# Designing a minibinder for Mobile mystery protein A

The target is Mobile mystery protein A from Bacteroidota, possibly a single domain of it.

Target sequence: MRNKQKLLIEQLDQKLQPFSKTRKVLVPERGWINTIRTSLNMTMAQLGAKLNITRQGVKRIENSEANGTITLNSLKDVANAIDLKLVYALVPLNGTINDLIQIKAEKLARKIVLRTNQNMKLEDQGIGDEKIAKTIKELASEIKREMKKSLWD

Starting binder: SDKDDAIIALLAAALSADGEEEDGDGDIVVVILFIPKGIDPNADLDKYGLPPETKETIRDILAAV

The predicted pose of the binder on its target:
Amino acid sequence: MRNKQKLLIEQLDQKLQPFSKTRKVLVPERGWINTIRTSLNMTMAQLGAKLNITRQGVKRIENSEANGTITLNSLKDVANAIDLKLVYALVPLNGTINDLIQIKAEKLARKIVLRTNQNMKLEDQGIGDEKIAKTIKELASEIKREMKKSLWD
Amino acid sequence: SDKDDAIIALLAAALSADGEEEDGDGDIVVVILFIPKGIDPNADLDKYGLPPETKETIRDILAAV
């Protein structure tokens, strides 16, 4: 009985839907800040003035984005200084969060069923390939319904 | 404005580019975007001459924020 979790997942997927096609957007190699500043024909000193920091402070910020050590607050400060909005999201690579859960449940079910069937074959009690596939699907449905934390192991 | 035009052009280019590296079994990606404030997604985007799919994606992003 996981109706509240199902509703929350549906609401999350609705909120993420506008970003579904953005999943292929890569941050530029030098970072968004450097790319935007140079595209606007701004010097580091000019951006620094808007941030109330030095030119070298801007260089440090741009380098920190490029190497992945920048803070979200620094990204937000730069966006505001040039009248832009920072947006970030964690988006499933494929499909929806619901689809991701299904895939993880099927992977776990396959691991369990195949291990169990191998042990039963050693005891001369294994089942055939068609029944294996059905058993995996049924177990995956149960795993998804229970939403156990081991799903993410 | 010229700033808004530049930012929309950058976003459109990023949406059109193929990713250079594929994490084939990755589950979640982080999306980071800088977007213009105050653009009416329905009124302003037609002037940029974007492919229909790219325009719709940018419109959805602008409307969500």
């Amino acid at each position: 009985m996981r109706n509240k979790q199902k509703l929350l997942i549906e609401q999350l997927d609705q909120k993420l839907q506008p970003f579904s096609k953005t999943r292929k957007v890569l941050v530029p190699e030098r970072g968004w800040i450097n790319t935007i500043r140079t595209s606007l024909n701004m010097t580091m000193a000019q951006l620094g003035a808007k941030l109330n920091i030095t030119r070298q402070g801007v260089k440090r910020i741009e380098n920190s984005e490029a190497n992945g050590t920048i803070t979200l607050n620094s990204l937000k400060d730069v966006a505001n200084a040039i009248d832009l909005k920072l947006v970030y999201a964690l988006v499933p690579l494929n499909g929806t969060i619901n689809d991701l859960i299904q895939i993880k449940a099927e992977k776990l079910a396959r691991k369990i069923v195949l291990r169990t069937n191998q042990n039963m074959k050693l005891e001369d009690q294994g089942i055939g390939d068609e029944k294996i596939a059905k058993t995996i699907k049924e177990l995956a449905s149960e795993i998804k319904r229970e939403m156990k934390k081991s799903l993410w192991d | 404005s010229d700033k808004d035009d530049a930012i929309i052009a950058l976003l459109a280019a990023a949406l059109s580019a193929d990713g250079e590296e594929e994490d084939g079994d990755g589950d979640i990606v982080v999306v980071i975007l800088f977007i213009p404030k105050g653009i009416d997604p329905n009124a302003d985007l037609d002037k940029y001459g974007l492919p229909p799919e790219t325009k719709e994606t940018i419109r959805d992003i602008l409307a969500a924020v």

Every structure and binding outcome here is a computer prediction, not a measurement.

## Round 1: A9L/G26D/V65I

The binder's Ala9 makes no steady contact, Gly26 grazes target Leu93, and Val65 rests against target Lys85 and Val87. Does binding survive A9L/G26D/V65I intact?

Yes, predicted binding is about the same. Ile65 repeats valine's contacts, and the other replacements add none. The starting design remains the running best.

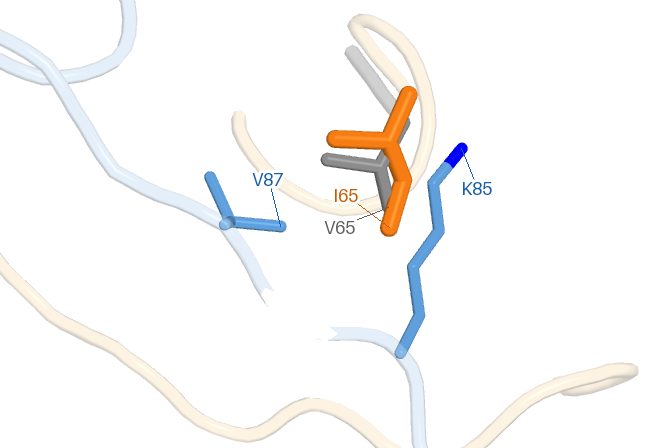
V65I beside target Lys85 and Val87, with the old side chain gray, the new one orange and target residues blue. The close-ups each come from a single predicted structure, whose polar contacts are dashed; the text follows the consensus of the predictions, so the two can differ.

## Round 2: E20V/F34I/K37M

Binder Glu20 brushes target Leu26, Phe34 fills a hydrophobic patch including target Trp32, Leu75 and Leu86, and Lys37 forms a salt bridge with target Asp83. Is this binder improved by E20V/F34I/K37M?

It appears not; predicted binding hardly changes, and the replacements are dropped. Ile34 covers less of the patch and Met37 loses the bridge, so neither the ring nor that charge seems essential.

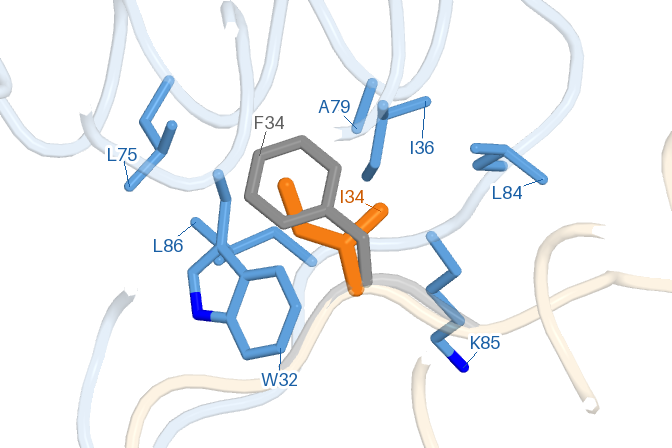
F34I among target Trp32, Ile36, Leu75, Leu84 and Leu86.

## Round 3: K37Y/E53K/I61G

Binder Lys37 and Glu53 form salt bridges with target Asp83 and Lys21, while Ile61 touches target Thr22. Does K37Y/E53K/I61G leave binding better or worse than the running best?

Far worse, by prediction, with no reliable complex to inspect. Lys53 may repel the target's lysine, and Gly61 may destabilize the binder's second helix.

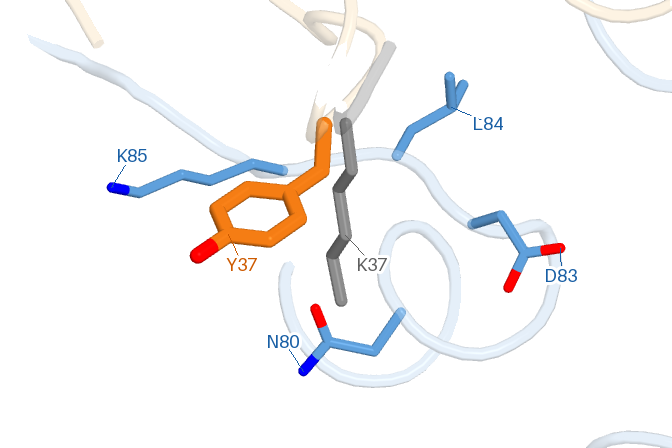
K37Y near target Asp83, Leu84 and Lys85.

## Round 4: A17F/F34M/I35T

Binder Ala17 has no steady partner. Phe34 occupies the hydrophobic patch, and Ile35 lies against target Lys85 and Val87. Does binding survive A17F/F34M/I35T intact?

No, it weakens sharply in the model. Met34 keeps the ring's contacts and Phe17 finds none. Thr35 retains the backbone hydrogen bond to target Lys85 but loses the packing. Its polarity may matter, though the cause is unresolved.

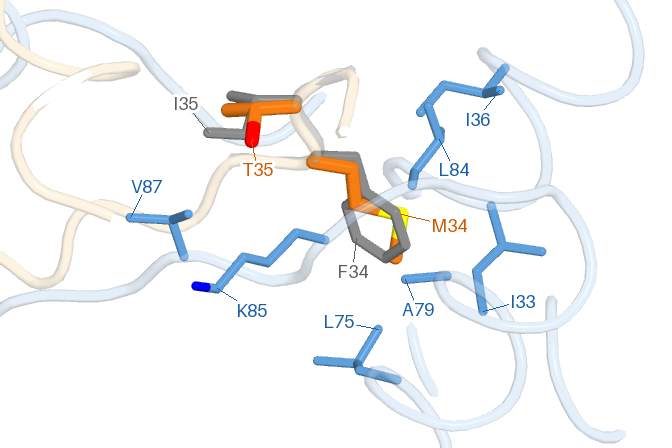
F34M/I35T with target Ile36, Leu75, Leu84, Lys85 and Val87.

## Round 5: V29F/P36G/E53V

Binder Val29 touches target Arg23 and Val91, Pro36 skims target Leu84, and Glu53 pairs with target Lys21. Is this binder improved by V29F/P36G/E53V?

It appears not; predicted binding worsens greatly, and no arrangement is trustworthy. Exchanging rigid proline for flexible glycine might loosen the end of the binder's strand, but the other replacements could contribute.

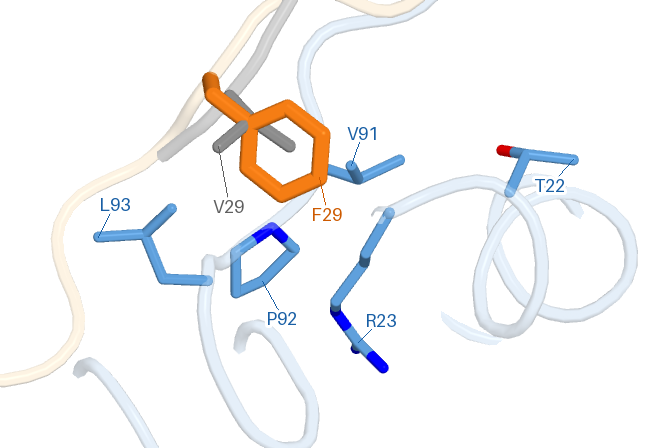
V29F near target Arg23, Val91 and Leu93.

## Round 6: E20Q/I28T/P36F

Binder Glu20 and Pro36 only graze the target, whereas Ile28 nestles against target Leu90, Val91, Pro92 and Leu100. Is binding better or worse with E20Q/I28T/P36F?

Much worse, the model predicts, and it cannot place the binder confidently. Polar threonine probably suits that greasy surface poorly, and Pro36 is again missing.

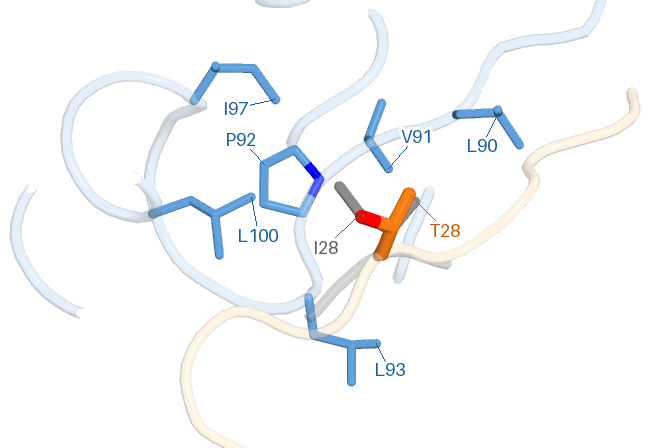
I28T near target Leu90, Pro92 and Leu100.

## Round 7: E20L/I28P/V29L

Binder Glu20 skims target Leu26. Ile28 covers the surface around target Leu90, and Val29 hydrogen-bonds through its backbone to target Val91. Does binding survive E20L/I28P/V29L intact?

No, it is predicted to weaken. Leu29 keeps the bond and reaches target Leu93, but Pro28 gives up nearly all of isoleucine's packing. Proline also fits strands badly, making it the likeliest cause.

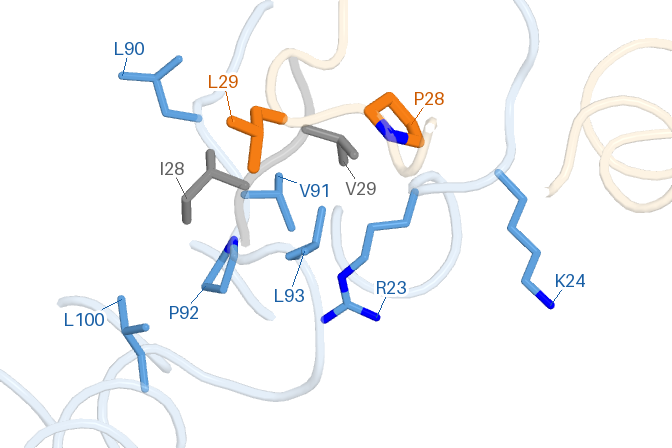
V29L/I28P with target Leu90, Val91, Leu93 and Leu100.

## Round 8: V30R/I35V/I39V

Binder Val30 touches target Leu90, Ile35 meets target Lys85 and Val87, and Ile39 has no steady contact. Is this binder improved by V30R/I35V/I39V?

It appears so: predicted binding improves, and this becomes the running best. Arg30 reaches target Tyr88 as well as Leu90, while Val35 sheds packing but keeps its backbone bond. Arginine's long side chain can lie along an aromatic ring, a plausible but unisolated source of the gain.

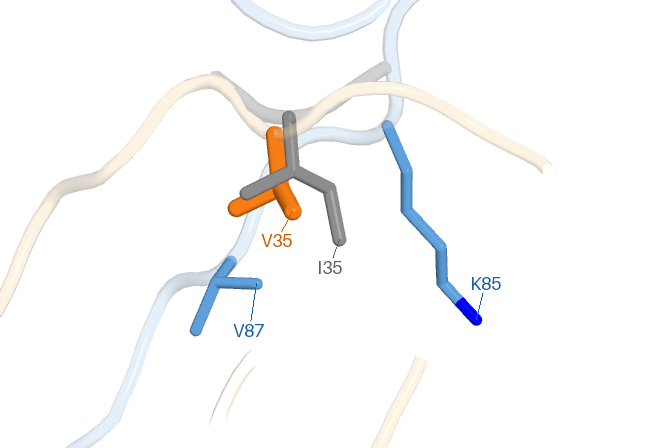
I35V beside target Lys85 and Val87.

## Round 9: L11V/D18E/V31A

Binder Leu11 and Asp18 lightly touch target Trp32 and Leu26, respectively, while Val31 sits against target Thr22, Ala89 and Val91. With L11V/D18E/V31A, does the binder hold the target better or worse than the running best?

Worse, in the prediction, so the round 8 design stays. Ala31 keeps its backbone bond to target Ala89 but loses the packing, probably leaving a gap.

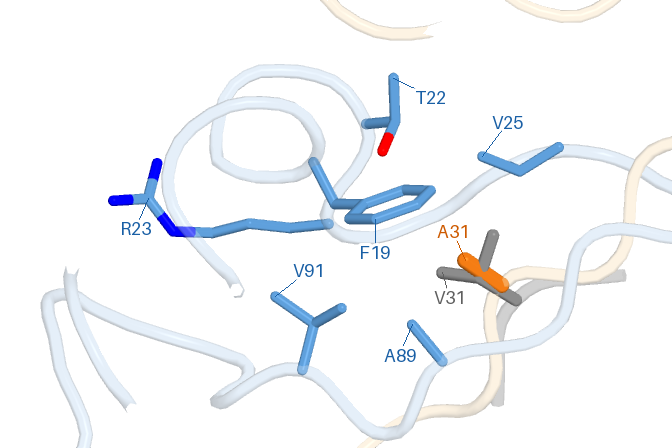
V31A among target Thr22, Ala89 and Val91.

## Round 10: E21D/I32G/V35I

Binder Glu21 touches target Lys24, Ile32 contacts target Trp32 and Tyr88, and Val35 bonds to the backbone of target Lys85. Does binding survive E21D/I32G/V35I intact?

No, computed binding falls steeply. Ile35 regains its packing, but Asp21 loses contact and Gly32 keeps only a backbone hydrogen bond. Glycine likely uncovers the target's aromatic rings and makes the strand floppier.

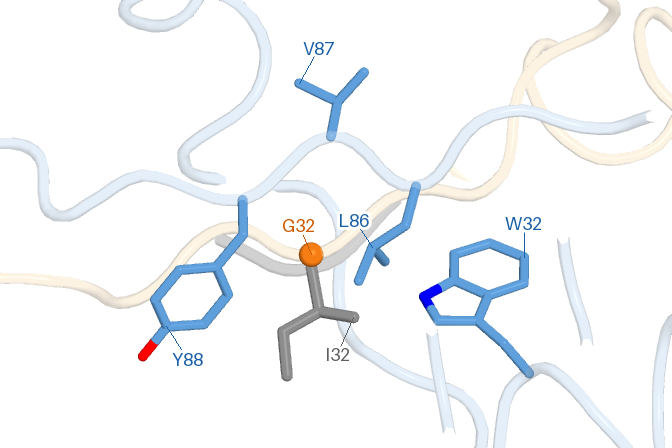
I32G near target Trp32 and Tyr88.

## Round 11: A6I/A9Q/I28F

Binder Ala6 just reaches target Leu40, Ala9 has no steady partner, and Ile28 lies on the surface around target Leu90. Is this binder improved by A6I/A9Q/I28F?

It appears so; predicted binding strengthens, and these replacements join the running best. Ile6 settles against target Ser39 and Leu40, Phe28 extends to target Ile97, and Gln9 stays clear. Either larger hydrophobic side chain could help by burying more surface.

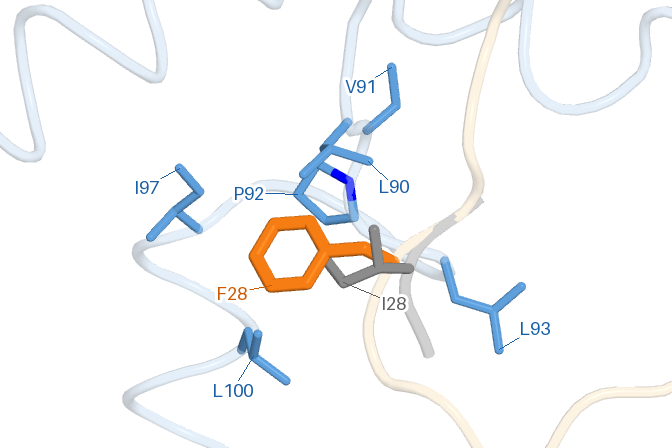
I28F with target Leu90, Pro92, Ile97 and Leu100.

## Round 12: E20P/P51D/T54I

Binder Glu20 grazes target Leu26, while Pro51 and Thr54 lack steady contacts. Does E20P/P51D/T54I leave binding better or worse than the running best?

Neither; modelled binding looks about equal, and nothing carries forward. The new residues remain just as peripheral, which probably explains the tolerance.

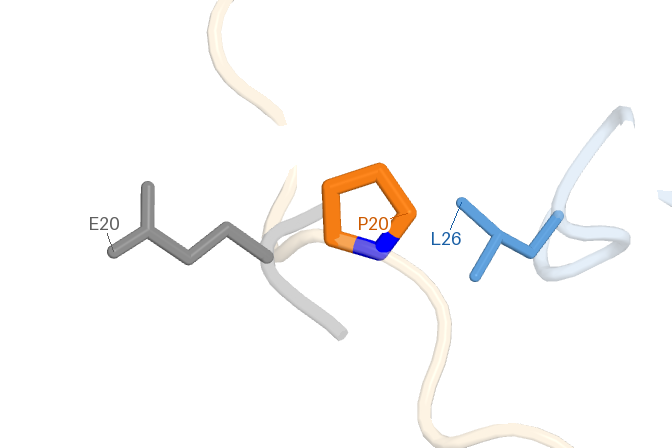
E20P near target Leu26.

## Round 13: G26E/A43Y/L45F

Binder Gly26 skims target Leu93, and neither Ala43 nor Leu45 steadily touches the target. Does binding survive G26E/A43Y/L45F intact?

No, the prediction is weaker. The new side chains make no additional contacts, so the interface offers little explanation. Aspartate was tolerated at position 26, hinting that the aromatic replacements disturb the binder's own loop.

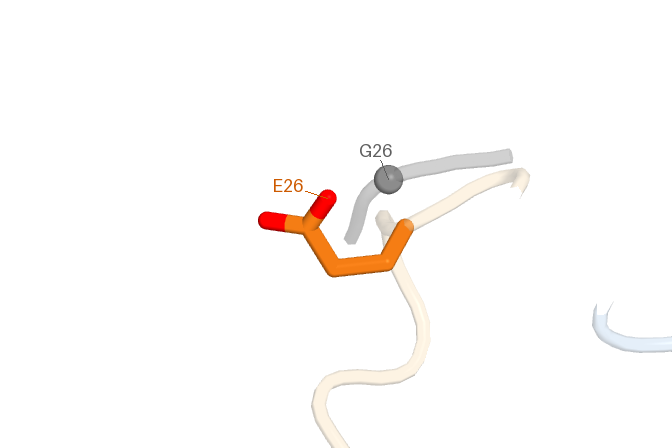
G26E, with no target residue close enough to draw.

## Round 14: L10F/I32N/A64I

Binder Leu10 touches target Thr35 and Ile36, Ile32 meets target Leu75 and Tyr88, and Ala64 rests on target Pro18 and Phe19. Is this binder improved by L10F/I32N/A64I?

It appears not; predicted binding worsens severely. Phe10 and Ile64 gain contacts, but Asn32 loses its packing and binder Lys3 loses its bonds to target Asp83. As with glycine, losing hydrophobic bulk at position 32 is a likely cost.

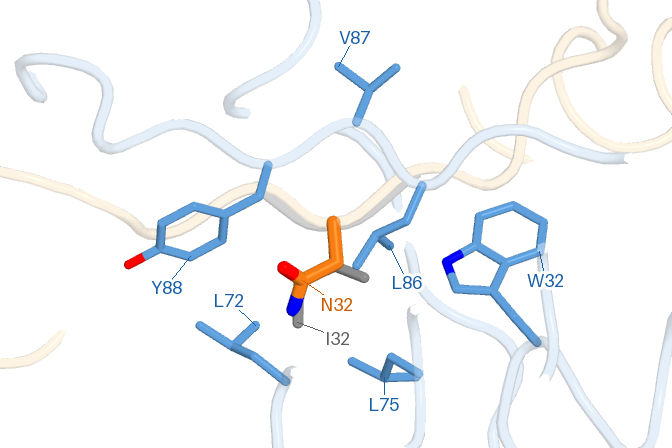
I32N near target Trp32, Leu75 and Tyr88.

## Round 15: A17G/G24E/E53D

Binder Ala17 now touches target Leu26, Gly24 has no steady partner, and Glu53 merely brushes target Lys21 and Lys24. Is binding better or worse with A17G/G24E/E53D?

Neither; the prediction is about level, and the round 11 design stays. Gly17 and Asp53 draw back, while Glu24 grazes target Leu93. These fringe contacts seem to matter little.

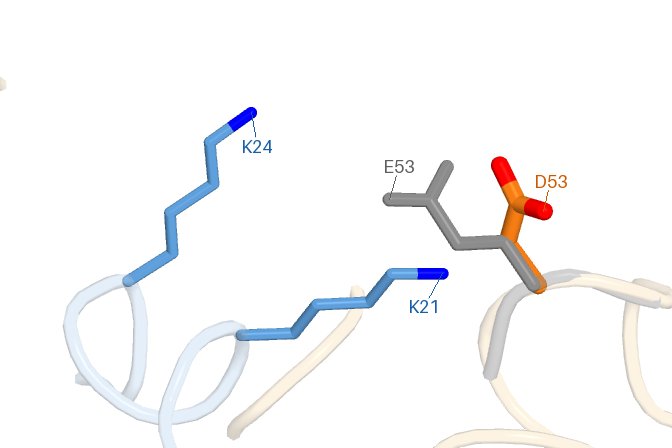
E53D near target Lys21 and Lys24.

## Round 16: L10Y/G24I/P36E

Binder Leu10 lies against target Thr35 and Ile36, Gly24 makes no steady contact, and Pro36 skims target Leu84. Does binding survive L10Y/G24I/P36E intact?

No, predicted binding drops drastically, leaving no dependable complex. Another ring at position 10 may crowd the target's helix, or losing Pro36 may alter the binder's shape.

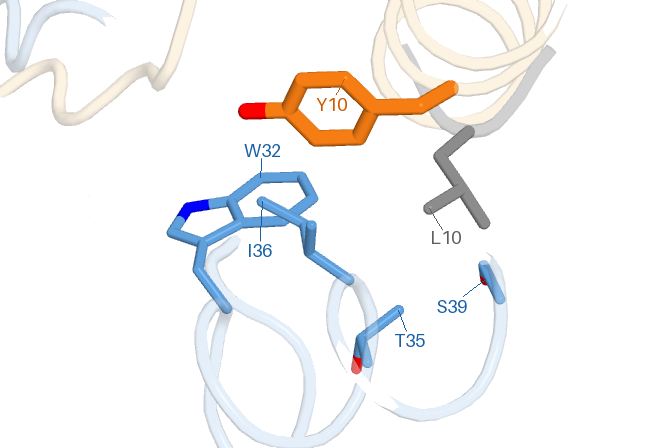
L10Y near target Trp32, Thr35 and Ile36.

## Round 17: D27K/L33M/V35L

Binder Asp27 forms a salt bridge with target Lys104, Leu33 touches target Thr22 and Val25, and Val35 bonds to target Lys85. Is this binder improved by D27K/L33M/V35L?

It appears not; computed binding worsens. Backbone bonds persist, and Met33 and Leu35 both contact target Val87. Lys27, however, loses the bridge and its contact with target Leu100, suggesting that the charge reversal hurts.

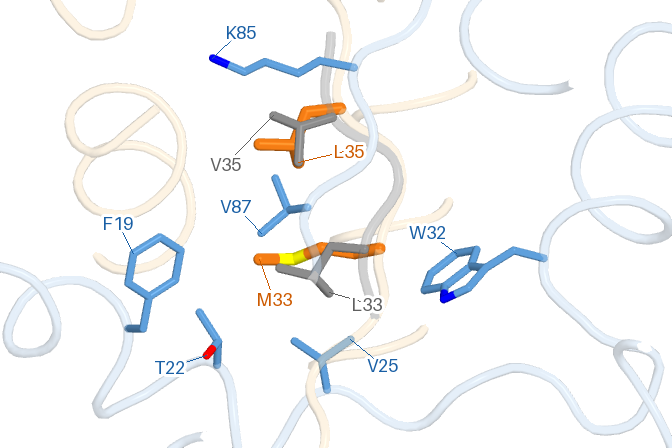
L33M/V35L with target Phe19, Thr22, Lys85 and Val87.

## Round 18: I7V/F28V/V29F

Binder Ile7 touches target Ile36 and Leu84, Phe28 covers the surface around target Leu90 and Ile97, and Val29 meets target Arg23 and Leu93. Does I7V/F28V/V29F leave binding better or worse than the running best?

Neither; predicted binding is about equal, so these are set aside. Val7 and Val28 cover less, but Phe29 spreads onto target Ser20, Thr22, Val91 and Pro92, perhaps compensating. This makes V29F a less likely culprit in round 5.

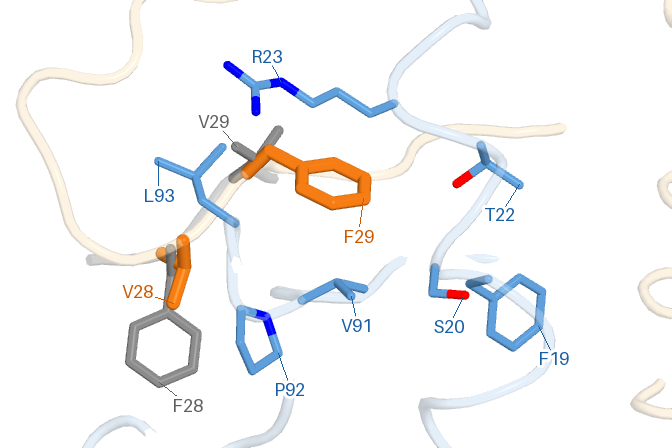
V29F/F28V with target Thr22, Arg23, Val91 and Pro92.

## Round 19: K3A/G24E/V35I

Binder Lys3 touches target Leu40 and Leu84, hydrogen-bonds to the backbone of target Ile82 and Asp83, and pairs with Asp83's charge. Gly24 has no steady partner, and Val35 bonds to target Lys85. Does binding survive K3A/G24E/V35I intact?

No, it weakens in the model. Ile35 adds packing, but Ala3 only grazes target Leu40. Since Glu24 and Ile35 were each tolerated before, losing lysine's network is the probable cause.

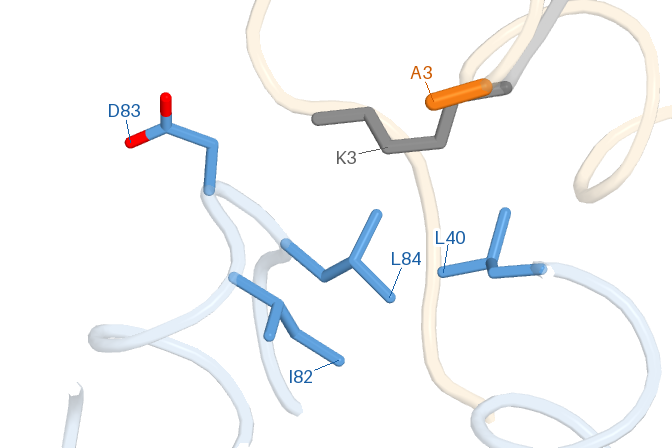
K3A near target Leu40, Ile82, Asp83 and Leu84.

## What this target wants

The best design overall comes from round 11 and carries A6I/A9Q/I28F/V30R/I35V/I39V.

Final binder: SDKDDIIIQLLAAALSADGEEEDGDGDFVRVILFVPKGVDPNADLDKYGLPPETKETIRDILAAV

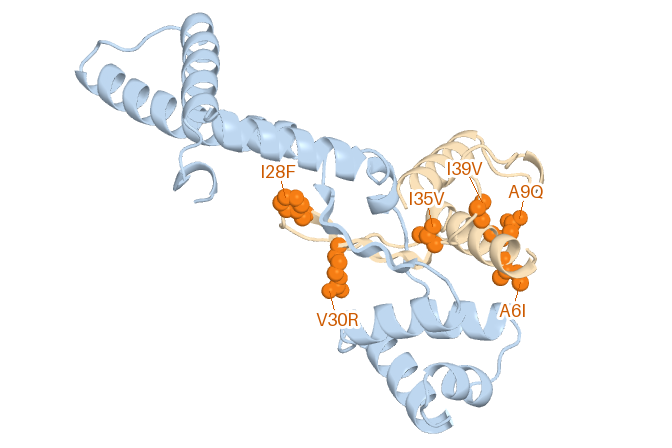
The final complex, with the target pale blue, the binder pale orange and changed side chains as orange spheres.

The predictions favor a binder strand, residues 28 to 35, paired with the target's backbone from Lys85 to Val91. Its side chains should be mostly hydrophobic: a ring at 28 or 29, valine at 31, isoleucine at 32, phenylalanine or isoleucine at 34, and valine or isoleucine at 35. Arginine at 30 appears to suit target Tyr88.

Alongside the strand, they favor aliphatic side chains at binder positions 6, 7 and 10, with Lys3 facing target Asp83 and Asp27 facing target Lys104.

They disfavor proline, glycine or small polar residues at the strand's hydrophobic positions, alanine at 31, rings at 10, and replacing Pro36 or Ile61. Because replacements always came in groups, each of these preferences remains an inference.